The target is a bacterial ASCH domain-containing protein.

Target sequence: MNQAQIEDYWQSYLTMVAGGNSSSDEQYDAEPFGDNLQLADELGKLVLVGVKTATCSALWEWEAEGSPLPEVGLKTIVLDGKNKPLCIIETTEVKIRAFREVDAQFAYDEGEGDRSLDAWRTAHWEYFSRVLPLIGKEPTSDMPLVCERFRVVYK

Starting minibinder sequence: MTLKEFYAELMEFAEAIANGTFKESERARLRALIAAWNAELDRLEGEMDSDEYVDDWYLINKIGKLARHLERELAK

The predicted pose of the binder on its target:
């Protein structure tokens, strides 16, 4: 969807938080999860129902795009596969871990498939194999991941 | 411009900003690139069920996020 719809959604959140009286210069992110439209819809639903409370991305992607790393308190508007707002999450934890260092609890909290570590490893190796070539990289077991936990703060 | 060309050019600007080599003389060029991207994005979002949009969904969203980041950098 367009940037105006995303901004209107952010303003409705700010109105709720401030009791109707705030404008803010607070920076927020707005993005879907996943690497395709269907996956974005599926992962967004998992966030909405509280099954997915964690996510990760390759540190190399943040570096290639010159984007600031997420910090605790960062608000992100989760978009569906057609860029419509679903909810707002707030980052509650950020840790850098090698791919091989991701543990079973984090894999479970990502909420995908049977939520096992083995399923997480297979699915995420395939995911990173699809997306990292865009920045000239390939997955490795020691590649650094930005591992985030979050909570839903607005629906 | 192709989607890959948009992404590559925006990443060059992002790298310049991140490493401190982005020059004031290049602000107009970056603004023009972002404007061109926004026009292309409007065209693509005019038919989100098309094969063109669906097949390139990820790259479209990566470029959009990067363009938004750079627009915020220009406002500083």
């Amino acid at each position: 969807m367009n940037q105006a719809q995303i901004e209107d959604y952010w303003q409705s959140y700010l109105t709720m938080v401030a009791g109707g009286n705030s404008s803010s210069d607070e920076q927020y992110d707005a993005e879907p999860f996943g690497d395709n439209l269907q996956l974005a819809d599926e992962l967004g639903k998992l966030v909405l129902v509280g099954v997915k409370t964690a996510t990760c991305s390759a540190l190399w992607e943040w570096e290639a795009e010159g984007s600031p790393l997420p910090e605790v308190g960062l608000k992100t508007i989760v978009l569906d596969g057609k860029n419509k707002p679903l909810c707002i999450i707030e980052t509650t934890e950020v840790k850098i871990r090698a791919f091989r260092e991701v543990d079973a609890q984090f894999a479970y909290d990502e909420g995908e498939g049977d939520r096992s570590l083995d399923a997480w490893r297979t699915a995420h190796w395939e995911y990173f194999s699809r997306v990292l070539p865009l920045i000239g990289k390939e997955p490795t077991s020691d590649m650094p991941l930005v591992c985030e936990r979050f909570r839903v703060v607005y629906k | 411009m192709t989607l890959k060309e948009f992404y590559a050019e925006l990443m060059e600007f992002a790298e310049a900003i991140a490493n401190g080599t982005f020059k004031e003389s290049e602000r107009a060029r970056l603004r023009a690139l972002i404007a061109a991207w926004n026009a292309e994005l409007d065209r693509l979002e005019g038919e989100m069920d098309s094969d063109e949009y669906v097949d390139d969904w990820y790259l479209i969203n990566k470029i959009g996020k990067l363009a938004r980041h750079l627009e915020r950098e220009l406002a500083k």

All structures and effects on binding described here are computed, not measured.

The first trial makes the change Y58→V in the starting design, our initial reference. Y58, on binder helix 3, lies against target D35, V131 and L134 and hydrogen-bonds to target E61. When binding is modelled for this variant, the result is a large loss relative to the reference. Valine still touches D35, V131 and L134, but the hydrogen bond is gone. A short, branched side chain probably fills this site much less well than a ring, and it is also less comfortable in a helix.

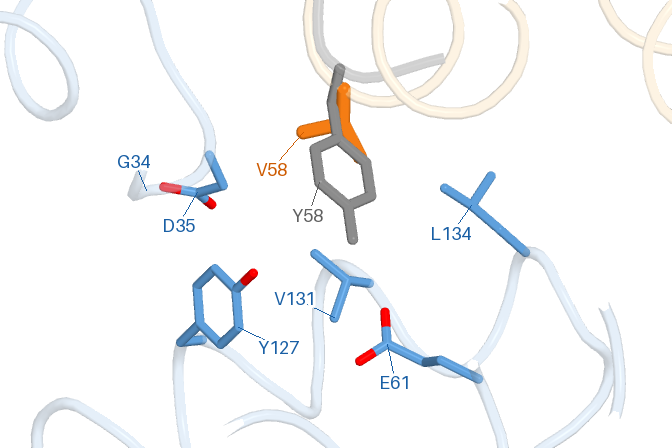
Y58→V, with the old side chain in gray, the new one in orange, and target G34, D35, E61, Y127, V131 and L134 in blue. Each close-up shows one of several predicted models, with close polar atoms joined by dashes; a bond that most other predictions lack is treated as absent in the text.

K23→L changes a binder loop residue that has no lasting contact with the target. Predicted binding strength seems level with the reference. Leucine finds no partner either, so the position is probably too remote to matter, and K23 stays.

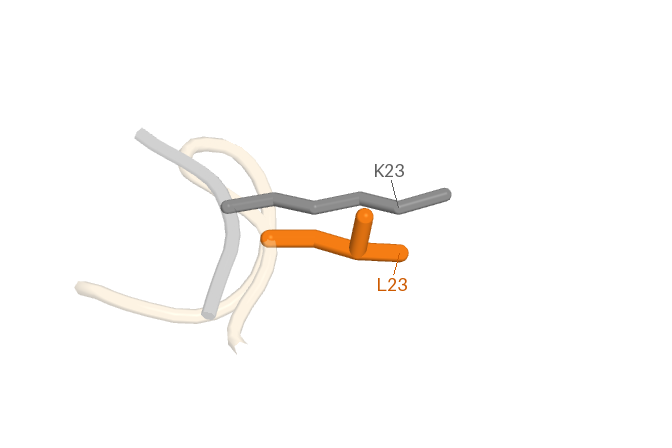
K23→L, with no target residue near enough to be drawn.

H69→L replaces a helix 3 histidine that hydrogen-bonds to the backbone of target G66 and rests on target S67. In the prediction, this makes for a worse binder. Leucine only grazes S67 and cannot form the hydrogen bond, and binder Y53 also loses its bond to target N83. This target loop may suit a flat, polar ring better than an aliphatic side chain.

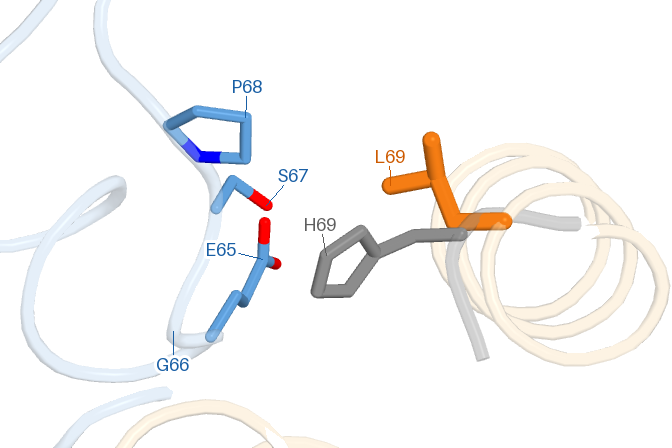
H69→L beside target E65, G66, S67 and P68.

Y53→N alters a residue early in helix 3, where the tyrosine hydrogen-bonds to target N83. The change is predicted to weaken binding. Asparagine makes no stable contact, and the neighboring binder loop lets go of target K82, losing both the packing of M48 and the salt bridge from D49. Although it can form hydrogen bonds, asparagine is presumably too short to span the gap.

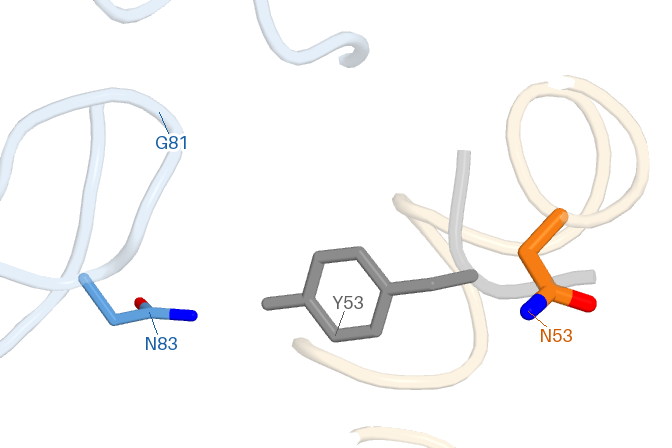
Y53→N near target G81 and N83.

E15→R reverses the charge of a helix 1 residue with no steady partner on the target. Here the computed result is a gain in binding, and the variant becomes the reference. Arginine hydrogen-bonds to the backbone of target A64. Elsewhere, binder M11 picks up target E65 and binder K65 forms a salt bridge with target D29, while binder H69 loses its bond to target G66. Since target E63 and E65 flank A64, removing a repelling negative charge may matter more than the new hydrogen bond.

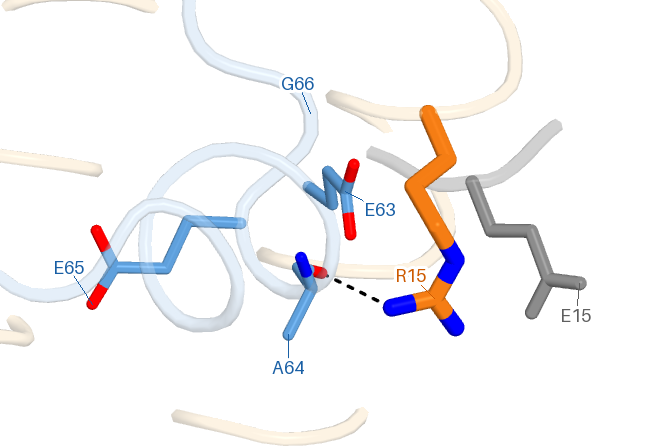
E15→R alongside target E63, A64, E65 and G66.

W57→F shrinks a helix 3 ring that nestles among target P32, D35, N36, L37, A40 and G81 and donates a hydrogen bond to the G81 backbone. Modelled binding strength appears to match the reference, which keeps its tryptophan. Phenylalanine meets the same residues without the hydrogen bond, and binder Y53 and V54 close in on target L37. I infer that packing is the main job here, perhaps with the neighbors making up for the smaller ring.

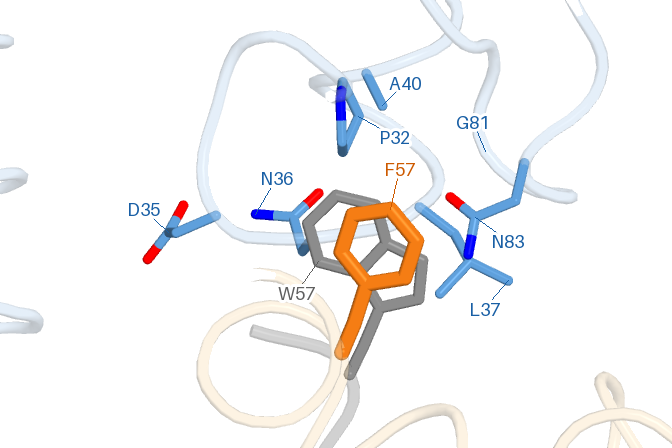
W57→F among target P32, D35, N36, L37, A40 and G81.

Y58→F removes the hydroxyl that bonds to target E61 from the ring lying on target D35, V131 and L134. The prediction is for an essentially unchanged binder, and the change is not kept. Phenylalanine preserves the packing and gives up the bond. Set beside the valine result, this suggests that the broad aromatic surface is what counts and the hydroxyl is dispensable.

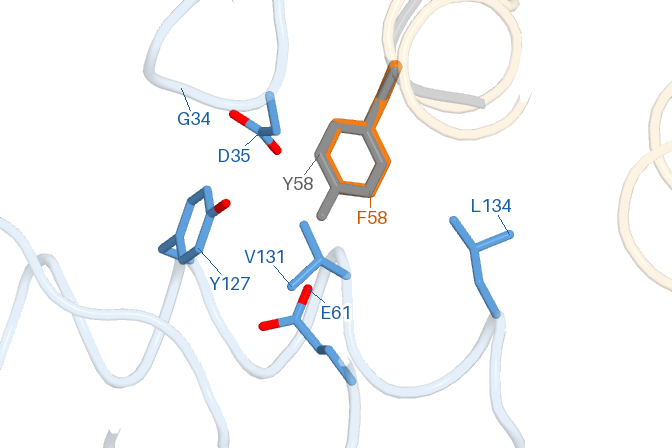
Y58→F with target D35, E61, Y127, V131 and L134.

L59→V shortens the next residue of helix 3, which only brushes target L134. It leaves predicted binding about where it was, so L59 remains. Valine does settle against L134, but this small hydrophobic contact apparently adds little.

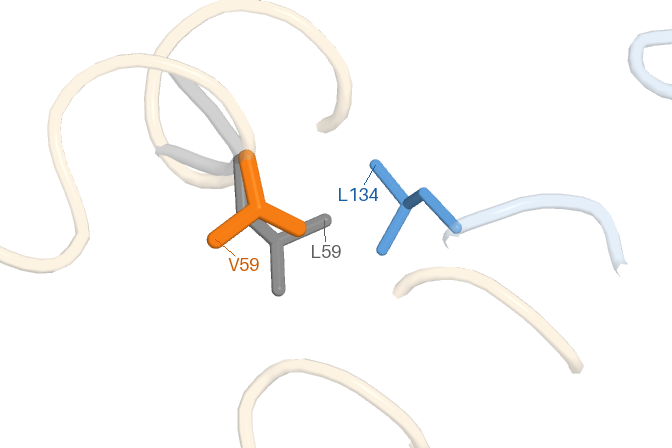
L59→V next to target L134.

R68→Y replaces a helix 3 arginine that, in the present reference, hydrogen-bonds to the backbone of target A30. The calculation of binding returns parity with the reference. Tyrosine instead lies against target Q3 and hydrogen-bonds to target E7. Binder Y7 and M11 gain some hydrophobic packing, while the salt bridges from binder K62 to target E61 and from binder K65 to target D29 drop out. The gains and losses may simply cancel, and R68 is retained.

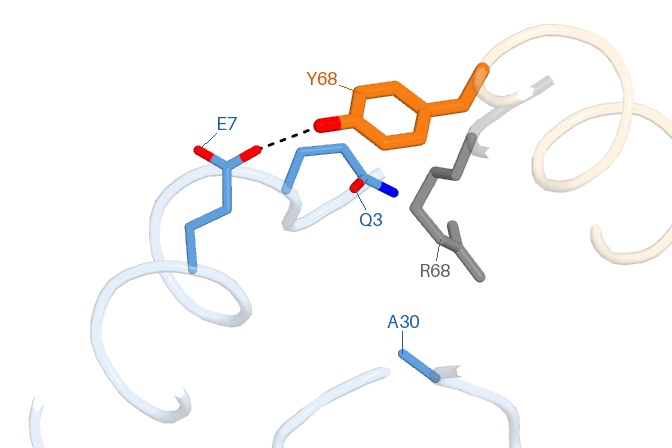
R68→Y with target Q3, E7 and A30.

N38→R puts a long, positive side chain on helix 2, where the asparagine has no regular contact with the target. Expected binding strength is about that of the reference. Arginine also fails to engage the target, which suggests that added positive charge is of little use without a nearby partner. The change is set aside.

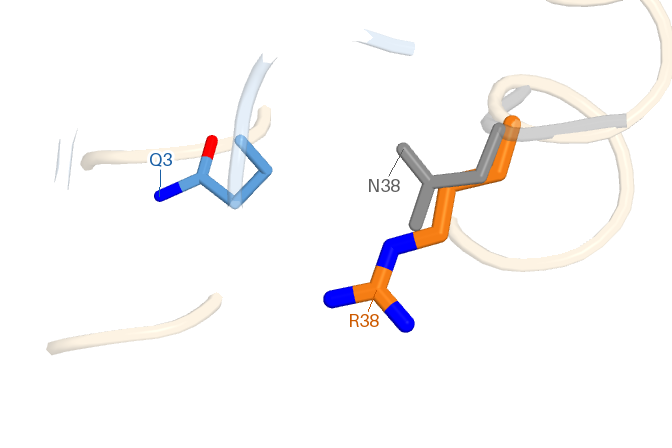
N38→R in the vicinity of target Q3.

W57→A leaves only a methyl group where the indole sits between target P32, D35, N36, L37, A40 and G81. This makes for a far worse binder in the model. Alanine just reaches target L37, and the rest of the packing disappears along with the bond to G81. As phenylalanine manages without that bond, the emptied site is the likely cause.

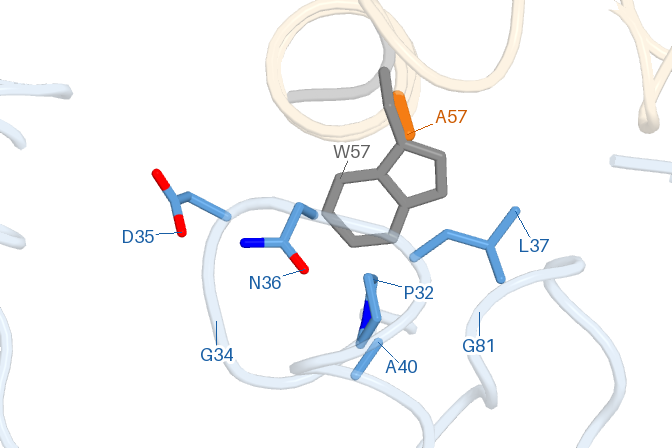
W57→A facing target P32, G34, D35, N36, L37, A40 and G81.

R15→L exchanges the arginine bonded to the backbone of target A64 for a neutral, hydrophobic residue. Computed binding is left much the same, and R15 carries on. Leucine rests on target G66 instead, and binder K65 loses its salt bridge to target D29. Neither the positive charge nor the hydrogen bond seems necessary, so the earlier gain probably owes much to removing glutamate from beside an acidic patch.

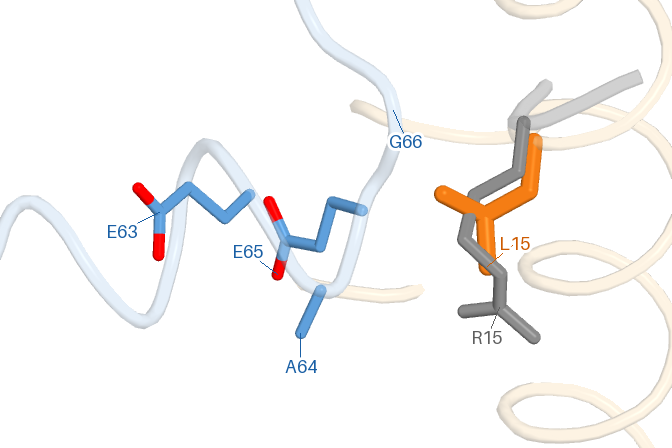
R15→L beside target E63, A64, E65 and G66.

Y7→L changes a helix 1 tyrosine that lies against target E65 and I135 and hydrogen-bonds to that glutamate. Modelling the variant's binding gives a large loss relative to the reference. Leucine holds no contact with the target, and the bridge from binder K65 to target D29 is again absent. That bridge also vanishes with R15→L at no evident cost, so the loss more likely reflects the tyrosine's own contacts. This trial cannot separate the ring from its hydroxyl.

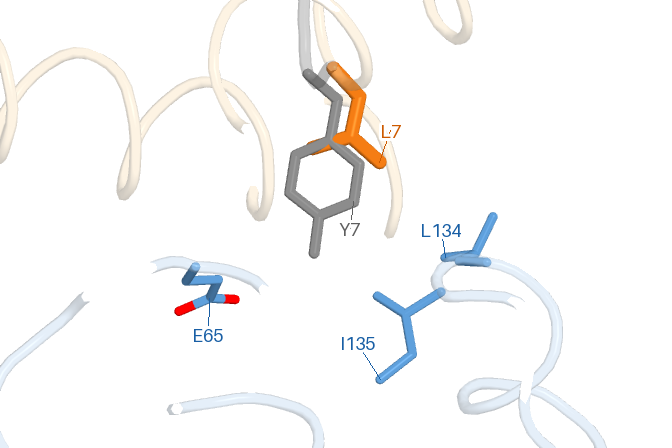
Y7→L opposite target E65, L134 and I135.

K76→Q neutralizes the binder's C-terminal side chain, which makes only glancing contact with target Q27. Predicted affinity looks no different from the reference, and the change is not adopted. Glutamine has no settled partner, though binder R72 gains a hydrogen bond to Q27. The end of the chain probably contributes little.

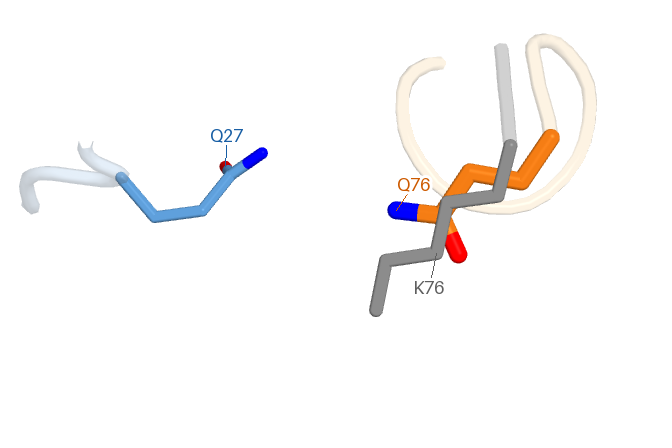
K76→Q near target Q27.

R68→L swaps the arginine that bonds to the target A30 backbone for an aliphatic side chain. Against the target, the model finds an equivalent binder, so the reference stands. Leucine leans on target Q3, binder M11 gains target I135, and binder N61 slips off target P32. With arginine, tyrosine and leucine faring alike, position 68 appears to have no strong chemical preference.

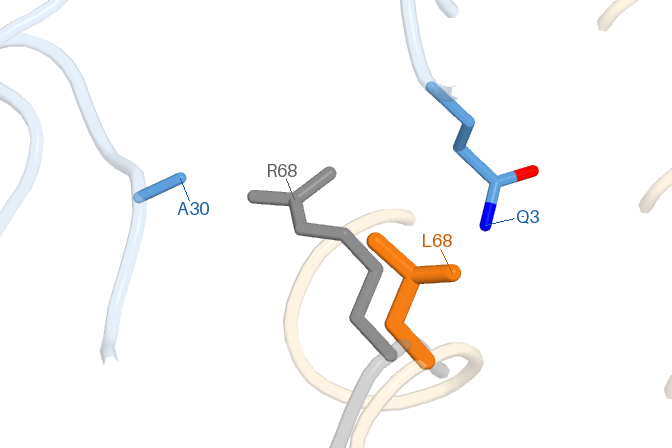
R68→L with target Q3 and A30.

R72→M sits a turn further along helix 3, where the arginine skims target Q27, Y28 and D29. The change leaves modelled binding essentially as it was and is not carried forward. Methionine makes firmer contact with Q27 and Y28, while binder M11 loses touch with target A64. Extra packing at this edge of the interface seems to buy little.

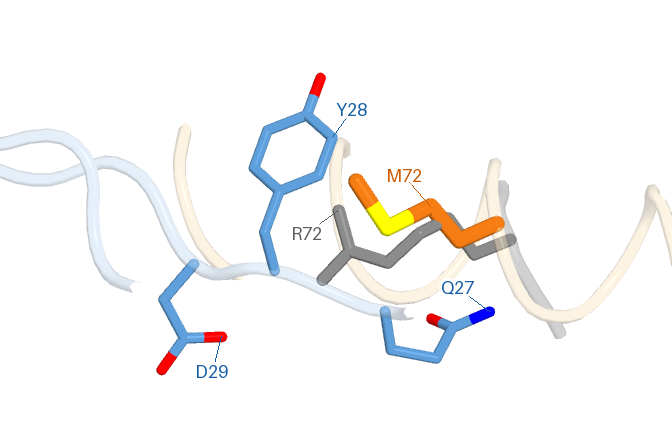
R72→M against target Q27, Y28 and D29.

W57→V puts a compact, branched hydrophobe in place of the ring that contacts target P32, D35, N36, L37, A40 and G81. The computed outcome is a large drop in binding from the reference. Of those partners, valine keeps only N36. Together with alanine and phenylalanine, it argues that hydrophobicity is not enough and that the side chain needs the size, and perhaps the flatness, of a ring.

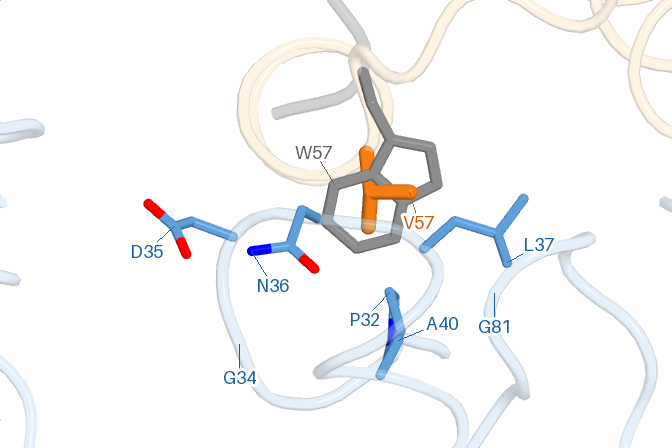
W57→V among target P32, G34, D35, N36, L37, A40 and G81.

K76→R keeps the positive charge of the terminal lysine, which lightly touches target Q27. Binding strength in the prediction seems on a par with the reference, and lysine stays. Arginine makes no persistent contact, consistent with a position that lies largely outside the interface.

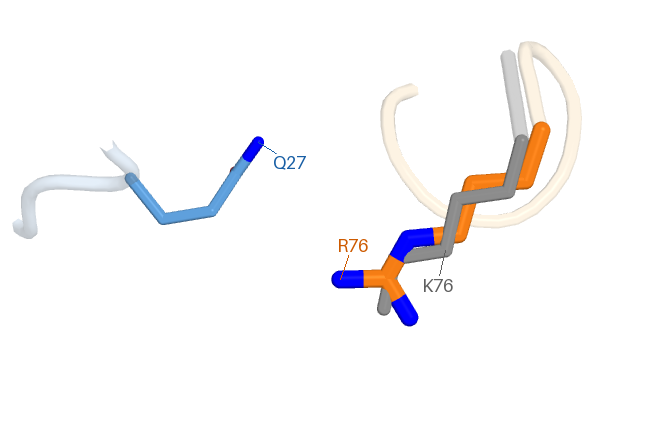
K76→R near target Q27.

A14→G removes a helix 1 methyl group that just grazes target E65 and G66. The change is predicted to strengthen binding, and the variant becomes the reference. Glycine touches the same residues just as lightly, and binder M11 now also rests on target I135. Losing the methyl may let helix 1 sit closer to the target, despite glycine's usual cost to a helix. The contacts do not really explain the gain, however, since the same M11 contact appears in variants that do not improve.

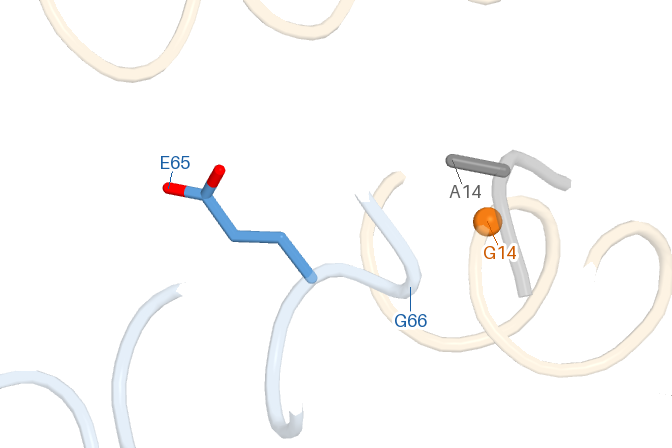
A14→G beside target E65 and G66.

The best design overall is therefore A14→G + E15→R. It is predicted to bind far better than the starting design, and its interface is modelled with confidence.

Final sequence: MTLKEFYAELMEFGRAIANGTFKESERARLRALIAAWNAELDRLEGEMDSDEYVDDWYLINKIGKLARHLERELAK

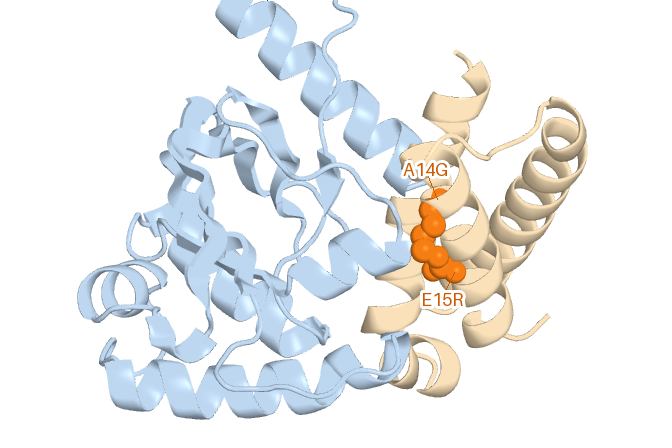
The final complex, with the target in pale blue, the binder in pale orange, and the changes A14→G + E15→R marked by orange spheres.

The predictions favor a binder that meets this target with aromatic side chains at positions 57, 58 and 7. Position 57 wants a large ring, tryptophan or phenylalanine, in the site lined by target P32, D35 to L37, A40 and G81. Position 58 takes tyrosine or phenylalanine against target D35, V131 and L134, and position 7 favors tyrosine reaching target E65 and I135. Binder Y53, at target N83, and binder H69, on the target loop from G66 to P68, are also worth keeping. Around these, binder K62 pairs with target E61 and E65, binder K65 with target D29 and E31, and binder D49 with target K82, although no trial tests those salt bridges directly.

Where helix 1 passes target E63 to G66, the predictions prefer glycine to alanine at binder position 14, and arginine or leucine to glutamate at 15. Binder positions 23, 38, 59, 68, 72 and 76 tolerate the substitutions tried without benefiting from them. The things to avoid, on the modelled evidence, are a negative charge at 15, leucine at 69, a short side chain at 53 and, above all, smaller aliphatic residues in place of the rings at 7, 57 and 58.